# Fitting an antibody to a bacterial cytoplasmic protein

The surface this antibody covers combines exposed strands, neighbouring loops and one face of a helix, where hydrophobic side chains lie beside positively charged ones. The target is a bacterial cytoplasmic protein, and the binder is an antibody Fv. All structures and outcomes here are model predictions, so experiments might show something different.

Target sequence: MAEPTNGEIRMDAANLYREESYTDLKAGTLRKLVPVKPDGTDDPARAPVFSVATQVMTPAGILPLSGEVAGAKTLEEAVAGFSAAIKQALADLREEMEAVQRERASQIVVPGRNTPPPPPDLLMR

Starting design: VH: QVQLVQSGAEVKKPGSSVKVSCKASGYAFEFSLFSWVRQAPGQGLEYLGYIDGVLGNTNYNDKFKGRVTITADKSTSTAYMELSSLRSEDTAVYYCAREILIVGLLKIGVWGQGTMVTVSS VL: DVVMTQSPLSLPVTLGQPASISCRSSQSLLDSNGNTWLYWFQQRPGQSPRRLIYKVSNRASGVPDRFSGSGSGTDFTLKISRVEAEDVGVYYCMQILHLPWTFGQGTKLEIK

Structure prediction before any mutation:
Amino acid sequence: MAEPTNGEIRMDAANLYREESYTDLKAGTLRKLVPVKPDGTDDPARAPVFSVATQVMTPAGILPLSGEVAGAKTLEEAVAGFSAAIKQALADLREEMEAVQRERASQIVVPGRNTPPPPPDLLMR
Amino acid sequence: QVQLVQSGAEVKKPGSSVKVSCKASGYAFEFSLFSWVRQAPGQGLEYLGYIDGVLGNTNYNDKFKGRVTITADKSTSTAYMELSSLRSEDTAVYYCAREILIVGLLKIGVWGQGTMVTVSS
Amino acid sequence: DVVMTQSPLSLPVTLGQPASISCRSSQSLLDSNGNTWLYWFQQRPGQSPRRLIYKVSNRASGVPDRFSGSGSGTDFTLKISRVEAEDVGVYYCMQILHLPWTFGQGTKLEIK
């Protein structure tokens, strides 16, 4: 994990990954994050991470979704877990949006200072 | 394969309500938009409203606002349309349609078989 | 409401000949992201509508390549390069950018 240092953004050399990207050109994209040492060679002490991404085109606009494929150790396992991972990503986003909406509903309204959170991409109207 | 199966035909009296169901088979209910469209005998298609399975948002055609209620039940993969205060001009075939909203899968969309609703005294 | 106007409303065609259907919207169907939200549907006699074309020119799953869509802004065209007997039915354009979503009046395609 990179630590912040006096406003400078620095890459954490101890937490490097090589990204491999896979897609079926339909449902979305799967990324394999392979841990590497600072010299670029594989780091077998750390396990690979798989993440998924897709886009949902709603009447409100495009909603990007991404999340980790929990417990996947191989590409085959990550592909099998793709559907569950994007469903979980949607559930997490809904929960986050509901939490923000509850917080806004409890605020004292000050003119010009409070706006509702934007929906995921605005409605086409 | 994705199918939409609608409830059977109904004969109703003016002033009553009708609730039409639309059961989706397969997965991806959470990534679907369900819309309702009607077609009076010998006439064209008319939009009633939608429910967004992704965010749970609804929209109703203002022509029908106050009479149309669209809901969904994720556990049974079923969308519903209820039309209240029925009139003879509401006699039509009522269709549900489903779009899968994942961008790379937009070419996959289907319509239900239609539900005839006849409103007569 | 956005008015969708189709022409012709009745289209008799000889088998094997091309057919062309026009659809005009009263407002632009282009959104701020560059997408144009014009769809085409086919309704064969006694059947539910089915989607032929989404977003102007993209064929839906299972639609033969003799169907093509084109156009931009407010003016759109559905073409059938060689009409077959199974193409008989009513064709609708639909816009889904502006609420409420609206359909054209329909074009009835018949074999002469």

Numbering runs sequentially along each chain and follows no antibody scheme. Each variant is built on the incumbent, the best design so far, and compared with it.

## Variant 1

Heavy-chain L101Y comes with light-chain K55D and I96L. L101, in CDR-H3, rests against target M57 and forms a backbone-to-backbone hydrogen bond with it, while neither light-chain residue makes a steady contact. The sequence containing these substitutions is predicted to bind the target far more loosely, and the starting design stays.

No reliable bound structure emerges. Tyrosine may be too bulky to let the backbones pair, although the light-chain changes could also contribute.

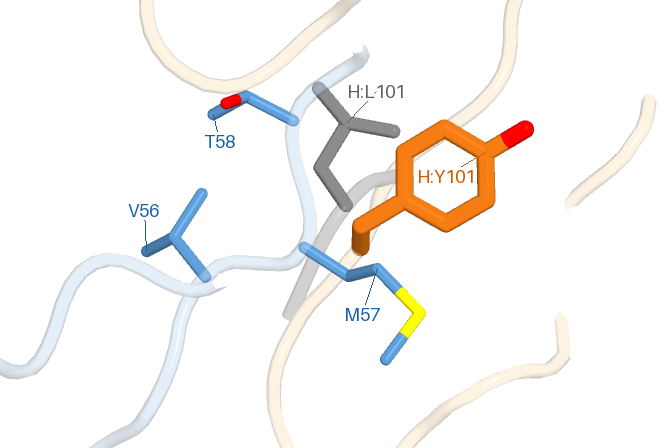
Heavy-chain L101Y is overlaid on the earlier pose near target V56, M57 and T58, with the old side chain gray, the new one orange and the target blue. These views use one predicted model apiece and draw its polar contacts as dashes; some don't hold up in repeat predictions, and the text doesn't count them.

## Variant 2

Consider heavy-chain E30Q, F31V and L101K. In CDR-H1, E30 lies against target K87 and L90, and F31 nestles among target V56, L65, I86, K87 and L90. L101 pairs with target M57. The combination greatly worsens predicted binding and is dropped.

The antibody cannot be placed with confidence. Valine probably underfills the hydrophobic patch, and lysine brings a charge to a nonpolar contact.

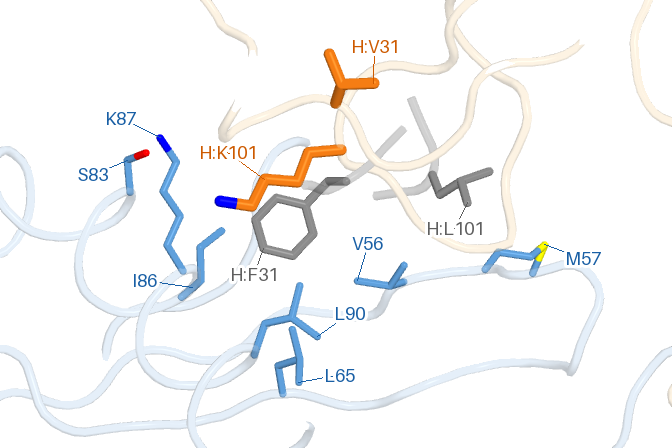
Heavy-chain L101K and F31V are overlaid on the earlier pose near target V56, M57, L65, I86 and L90.

## Variant 3

The heavy chain receives E30D, K107E and G109N. E30 touches target K87 and L90, whereas K107 and G109, in CDR-H3, have no steady partner. With these substitutions, the binder is predicted to grip the target better, and it becomes the incumbent.

D30 keeps the L90 contact and forms a salt bridge with target R94, E107 forms one with target K26, and N109 remains unengaged. Matching acids to the target's basic residues plausibly explains the gain, though no substitution is tested alone.

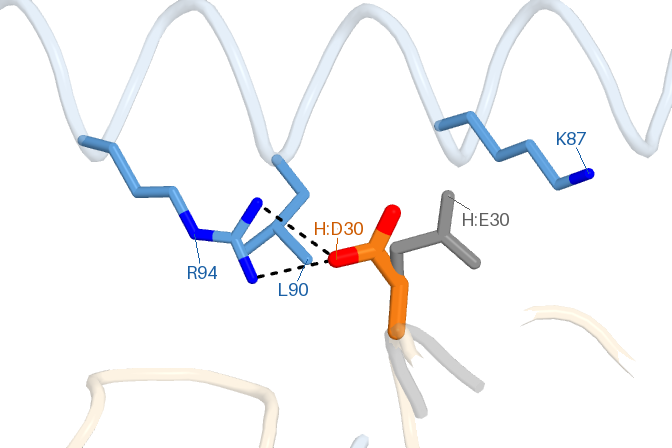
Heavy-chain E30D is shown with target K87, L90 and R94.

## Variant 4

Next come heavy-chain D52A, L101G and I102F. D52, in CDR-H2, grazes target P59, L101 pairs with target M57, and I102 leans on target A27. The set sharply weakens computed binding and is not kept.

There is no trustworthy complex to inspect. Glycine removes the leucine side chain and adds flexibility, which could undo the backbone pairing, while phenylalanine may crowd the adjoining space.

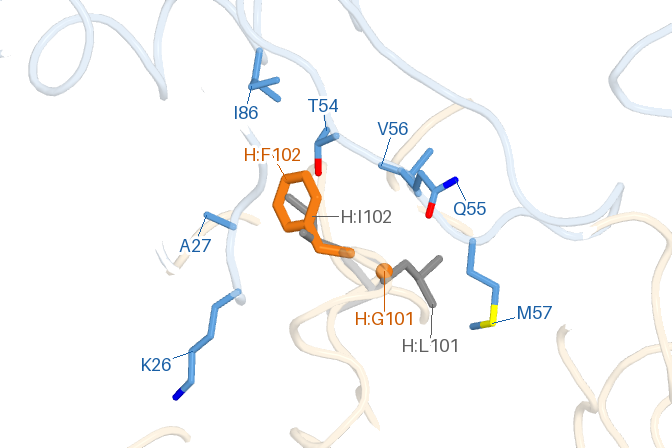
Heavy-chain I102F and L101G appear with target A27, Q55, V56 and M57.

## Variant 5

Heavy-chain D30W, F31E and V54W all face the helix. D30 bridges to target R94, F31 fills the hydrophobic patch, and V54 touches target V56 and T58 while its backbone hydrogen-bonds to R94. With these changes, the binder is expected to hold the target far less firmly, so the incumbent stands.

No dependable pose results. Burying a glutamate among hydrophobic residues is probably costly, and the tryptophans may not fit.

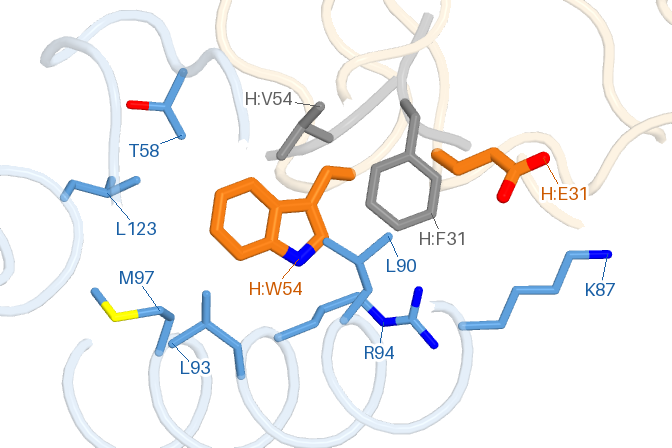
Heavy-chain V54W and F31E are drawn with target T58, K87, L90 and R94.

## Variant 6

Heavy-chain I102L joins light-chain S32T and I96Q. I102 contacts target A27, while S32 in CDR-L1 and I96 in CDR-L3 lack steady contacts. With these in place, the binder outperforms the incumbent in predicted binding and replaces it.

L102 only brushes target T54, Q55, V56 and I86, and heavy-chain G104 and L105 lose their contacts with target K26. However, T32 now meets target N114, and Q96 makes a backbone hydrogen bond with target R113. The light-chain gains may outweigh the losses.

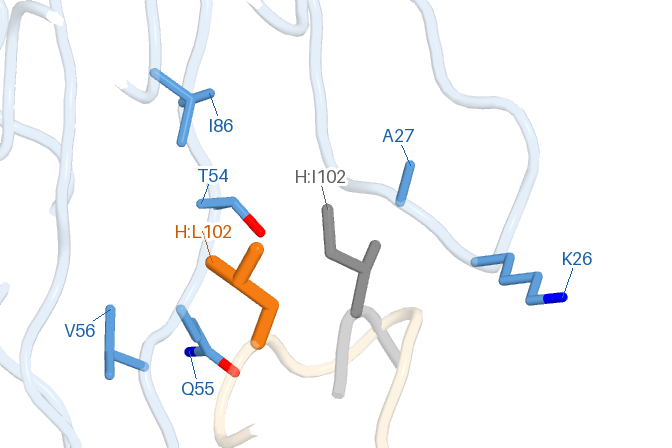
Heavy-chain I102L is shown with target K26, A27, T54, Q55, V56 and I86.

## Variant 7

Here heavy-chain F31I accompanies light-chain N35Y and W101F. F31 sits against target V56, L65, I86 and L90, N35 skims target M57 and I62, and W101 rests on target P59. The resulting sequence is modelled to bind more loosely and is set aside.

The pose shifts. Y35 settles onto M57 and I62, and F101 retains P59, but I31 reaches only L90. The added light-chain packing apparently cannot make up for the lost heavy-chain ring.

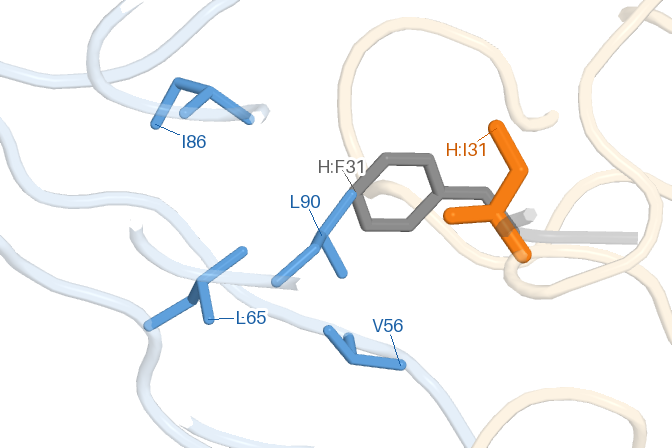
Heavy-chain F31I appears with target V56, L65, I86 and L90.

## Variant 8

Take heavy-chain D30E and G53L with light-chain T32S. D30 contacts target L90 and R94, the G53 backbone hydrogen-bonds to R94, and T32 touches target N114. Together they tend to leave predicted binding alone, and the incumbent remains.

In a shifted pose, E30 lies against target K87 and L90 without the salt bridge, L53 preserves the backbone bond, and S32 lets go of N114. Either the lost contacts matter little or something compensates, perhaps a new contact between heavy-chain L55 and target T58.

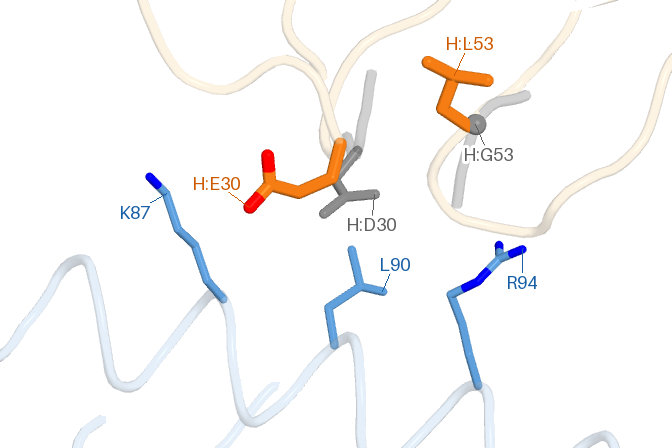
Heavy-chain D30E and G53L are shown with target K87, L90 and R94.

## Variant 9

This variant carries heavy-chain Y27S and light-chain N33F and K55M. Y27 has no steady contact, and K55 grazes target M57. N33, in CDR-L1, touches target I62, P116 and P117 and hydrogen-bonds to the backbone of target T115. This binder is predicted to grip the target worse and is discarded.

The antibody moves, and M55 comes to rest on M57, but F33 finds no lasting partner. A small polar side chain seems better suited there than a ring unable to make the hydrogen bond.

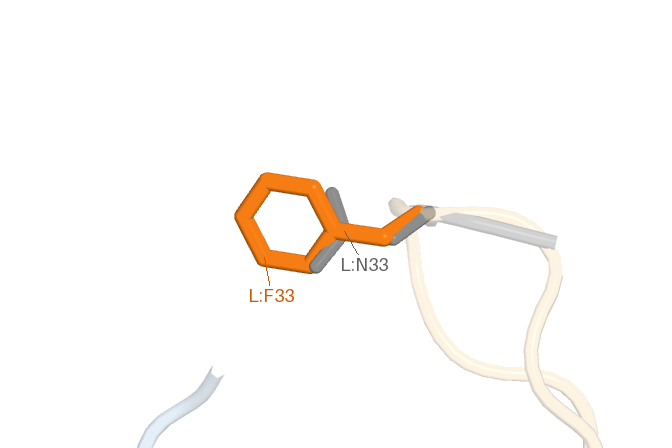
Light-chain N33F is shown with the old binder overlaid on the new pose.

## Variant 10

Heavy-chain D30Q and V103I are combined with light-chain T32S. D30 bridges to target R94, and T32 touches target N114. V103 pairs its backbone with that of target Q55 and contacts both Q55 and target M57. The substitutions greatly weaken modelled binding and are rejected.

Q30 loses the salt bridge and S32 loses N114, while I103 keeps valine's contacts. Variant 8 tolerates similar losses, so suspicion falls on the larger isoleucine or the missing negative charge, but the contacts do not explain so large a drop.

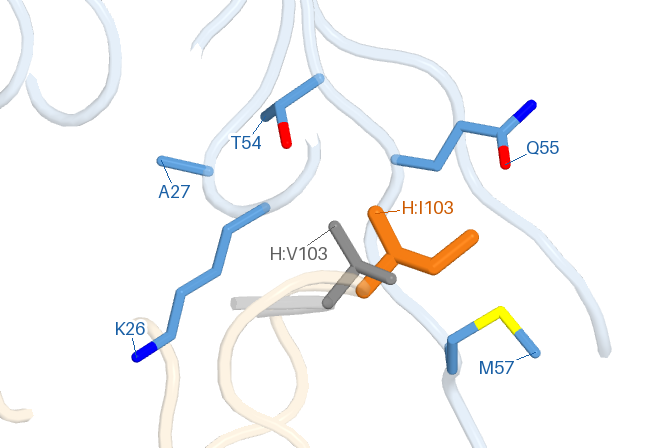
Heavy-chain V103I is drawn with target K26, A27, T54, Q55 and M57.

## Variant 11

The substitutions are heavy-chain Y27R and G53A and light-chain L97I. Y27 is unengaged, G53 bonds through its backbone to target R94, and L97 brushes target R113 and N114. With them, the binder is expected to hold the target less firmly, and the incumbent stays.

A53 keeps the backbone bond, I97 has no steady contact, and heavy-chain D30 slips off target L90. R27 lands near target K87, so repulsion between positive charges is a plausible contributor.

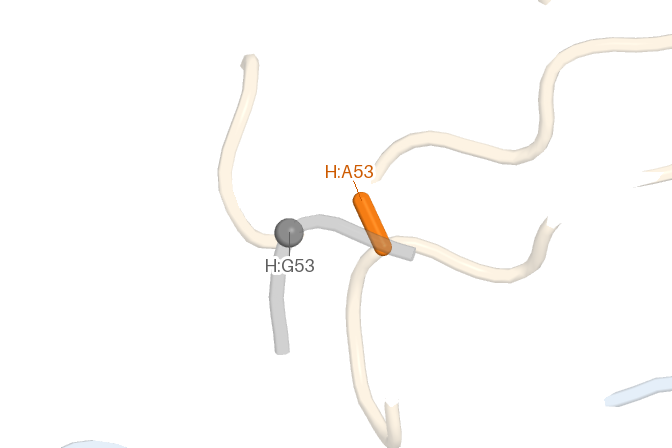
Heavy-chain G53A is shown with no target residue near enough to draw.

## Variant 12

Heavy-chain F31L comes with light-chain T32S and Q96F. F31 occupies the hydrophobic patch, T32 meets target N114, and Q96 hydrogen-bonds with target R113. With these in place, the binder falls far below the incumbent in predicted binding and is dropped.

The pose changes, leaving L31 against target V56 alone. S32 disengages, and F96 merely grazes target M124. As in variant 7, an aliphatic side chain seems unable to span the patch as phenylalanine does, and losing the R113 bond may add to the cost.

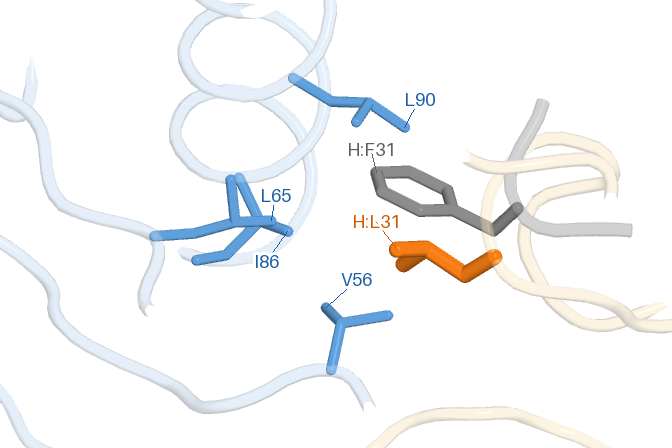
Heavy-chain F31L appears with target V56, L65, I86 and L90.

## Variant 13

Heavy-chain D52E joins light-chain T32S and W37Y. D52 now has no steady contact, T32 touches target N114, and W37, in CDR-L1, lies against target M57 and R113. The sequence containing these substitutions is predicted to bind more tightly and becomes the incumbent.

Neither E52 nor S32 engages the target steadily, and Y37 only skims M57. The contacts do not account for this gain.

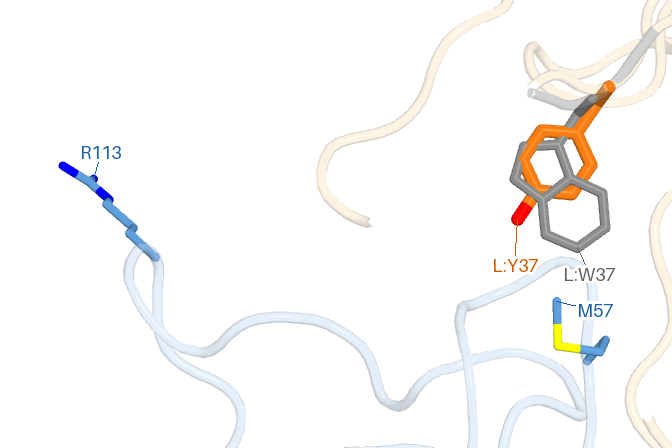
Light-chain W37Y is shown with target M57 and R113.

## Variant 14

Consider heavy-chain N57M, V103F and E107D. N57 has no steady partner, V103 lies along target Q55 and M57, and E107 bridges to target K26. The combination makes computed binding much worse and is not kept.

The new methionine stays unengaged, F103 retains valine's contacts, and D107 loses the salt bridge. Aspartate may be too short to reach K26, and, as in variant 10, extra bulk at position 103 may strain the fit.

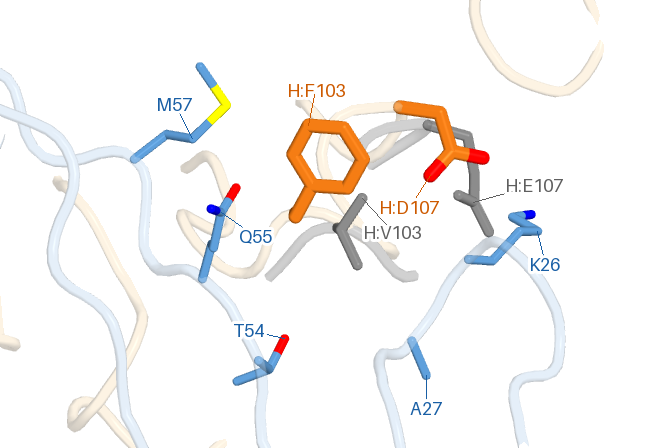
Heavy-chain V103F and E107D are drawn with target K26, A27, Q55 and M57.

## Variant 15

The heavy chain takes L33Y, G56L and L101V. L33 rests on target P59, G56 makes no steady contact, and L101 pairs with target M57. This binder is predicted to grip the target far worse, so the incumbent stands.

As with every replacement of L101, no reliable pose appears. Valine branches close to the backbone and may not reproduce leucine's fit, while tyrosine could crowd P59.

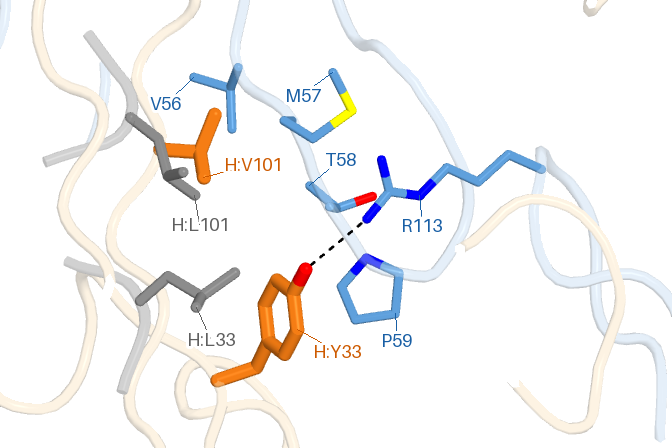
Heavy-chain L101V and L33Y appear with target V56, M57, T58 and P59.

## Variant 16

This variant combines heavy-chain D30E, L55F and N57K. D30 contacts target L90 and bridges to target R94, L55 in CDR-H2 touches target L93, and N57 is unengaged. The substitutions greatly weaken predicted binding and are rejected.

E30 trades the salt bridge for packing and a backbone hydrogen bond with R94. F55 moves to target L63 and L123, K57 finds no partner, and light-chain N33 loses target I62. Since D30E is tolerated in variant 8, the bulky ring or added positive charge seems the likelier cause.

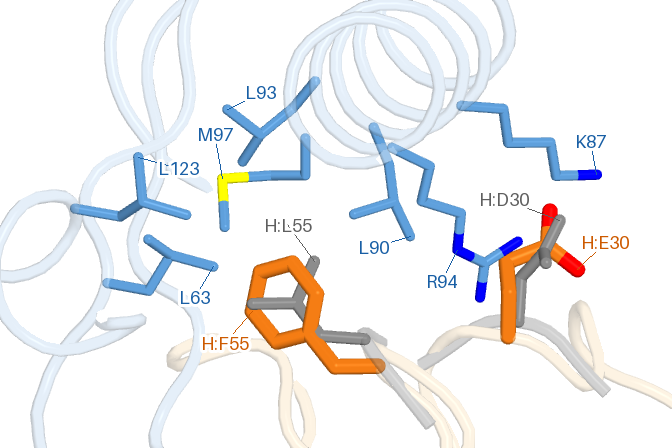
Heavy-chain L55F and D30E are shown with target L63, L90, L93, R94 and L123.

## What this target wants from a binder

The best design is variant 13, predicted to bind far better than the start. It carries heavy-chain E30D, D52E, I102L, K107E and G109N, and light-chain W37Y and I96Q.

Final design: VH: QVQLVQSGAEVKKPGSSVKVSCKASGYAFDFSLFSWVRQAPGQGLEYLGYIEGVLGNTNYNDKFKGRVTITADKSTSTAYMELSSLRSEDTAVYYCAREILLVGLLEINVWGQGTMVTVSS VL: DVVMTQSPLSLPVTLGQPASISCRSSQSLLDSNGNTYLYWFQQRPGQSPRRLIYKVSNRASGVPDRFSGSGSGTDFTLKISRVEAEDVGVYYCMQQLHLPWTFGQGTKLEIK

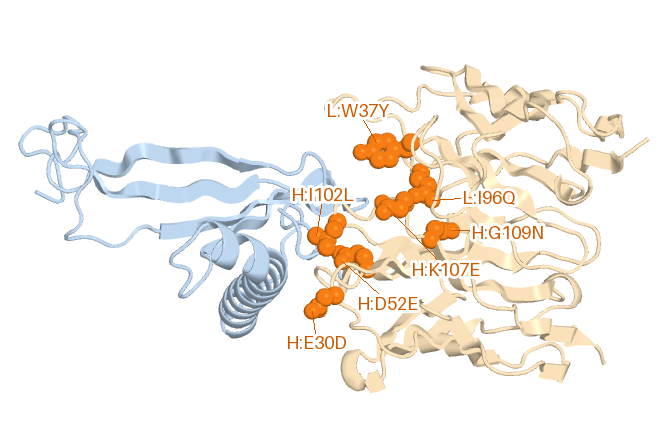
The whole final complex shows the target in pale blue, the binder in pale orange and side chains that differ from the start as orange spheres.

The predictions favor a closely fitted hydrophobic core, though the grouped substitutions make each preference an inference. Heavy-chain L101 and V103 pair with the target strand at M57 and Q55, and the ring of heavy-chain F31 spans the patch between strands and helix. Heavy-chain L33 and Y50 and light-chain W101 surround target P59, while the small, polar light-chain N33 sits against target I62.

At the rim, the predictions favor acids of suitable reach: heavy-chain D30 for target R94 and heavy-chain E107 for target K26. Heavy-chain G53 and V54 add backbone hydrogen bonds to R94. In the heavy chain, the predictions argue against replacing F31 or L101, enlarging V54, L55 or V103, and adding positive charge near the target's basic helix face.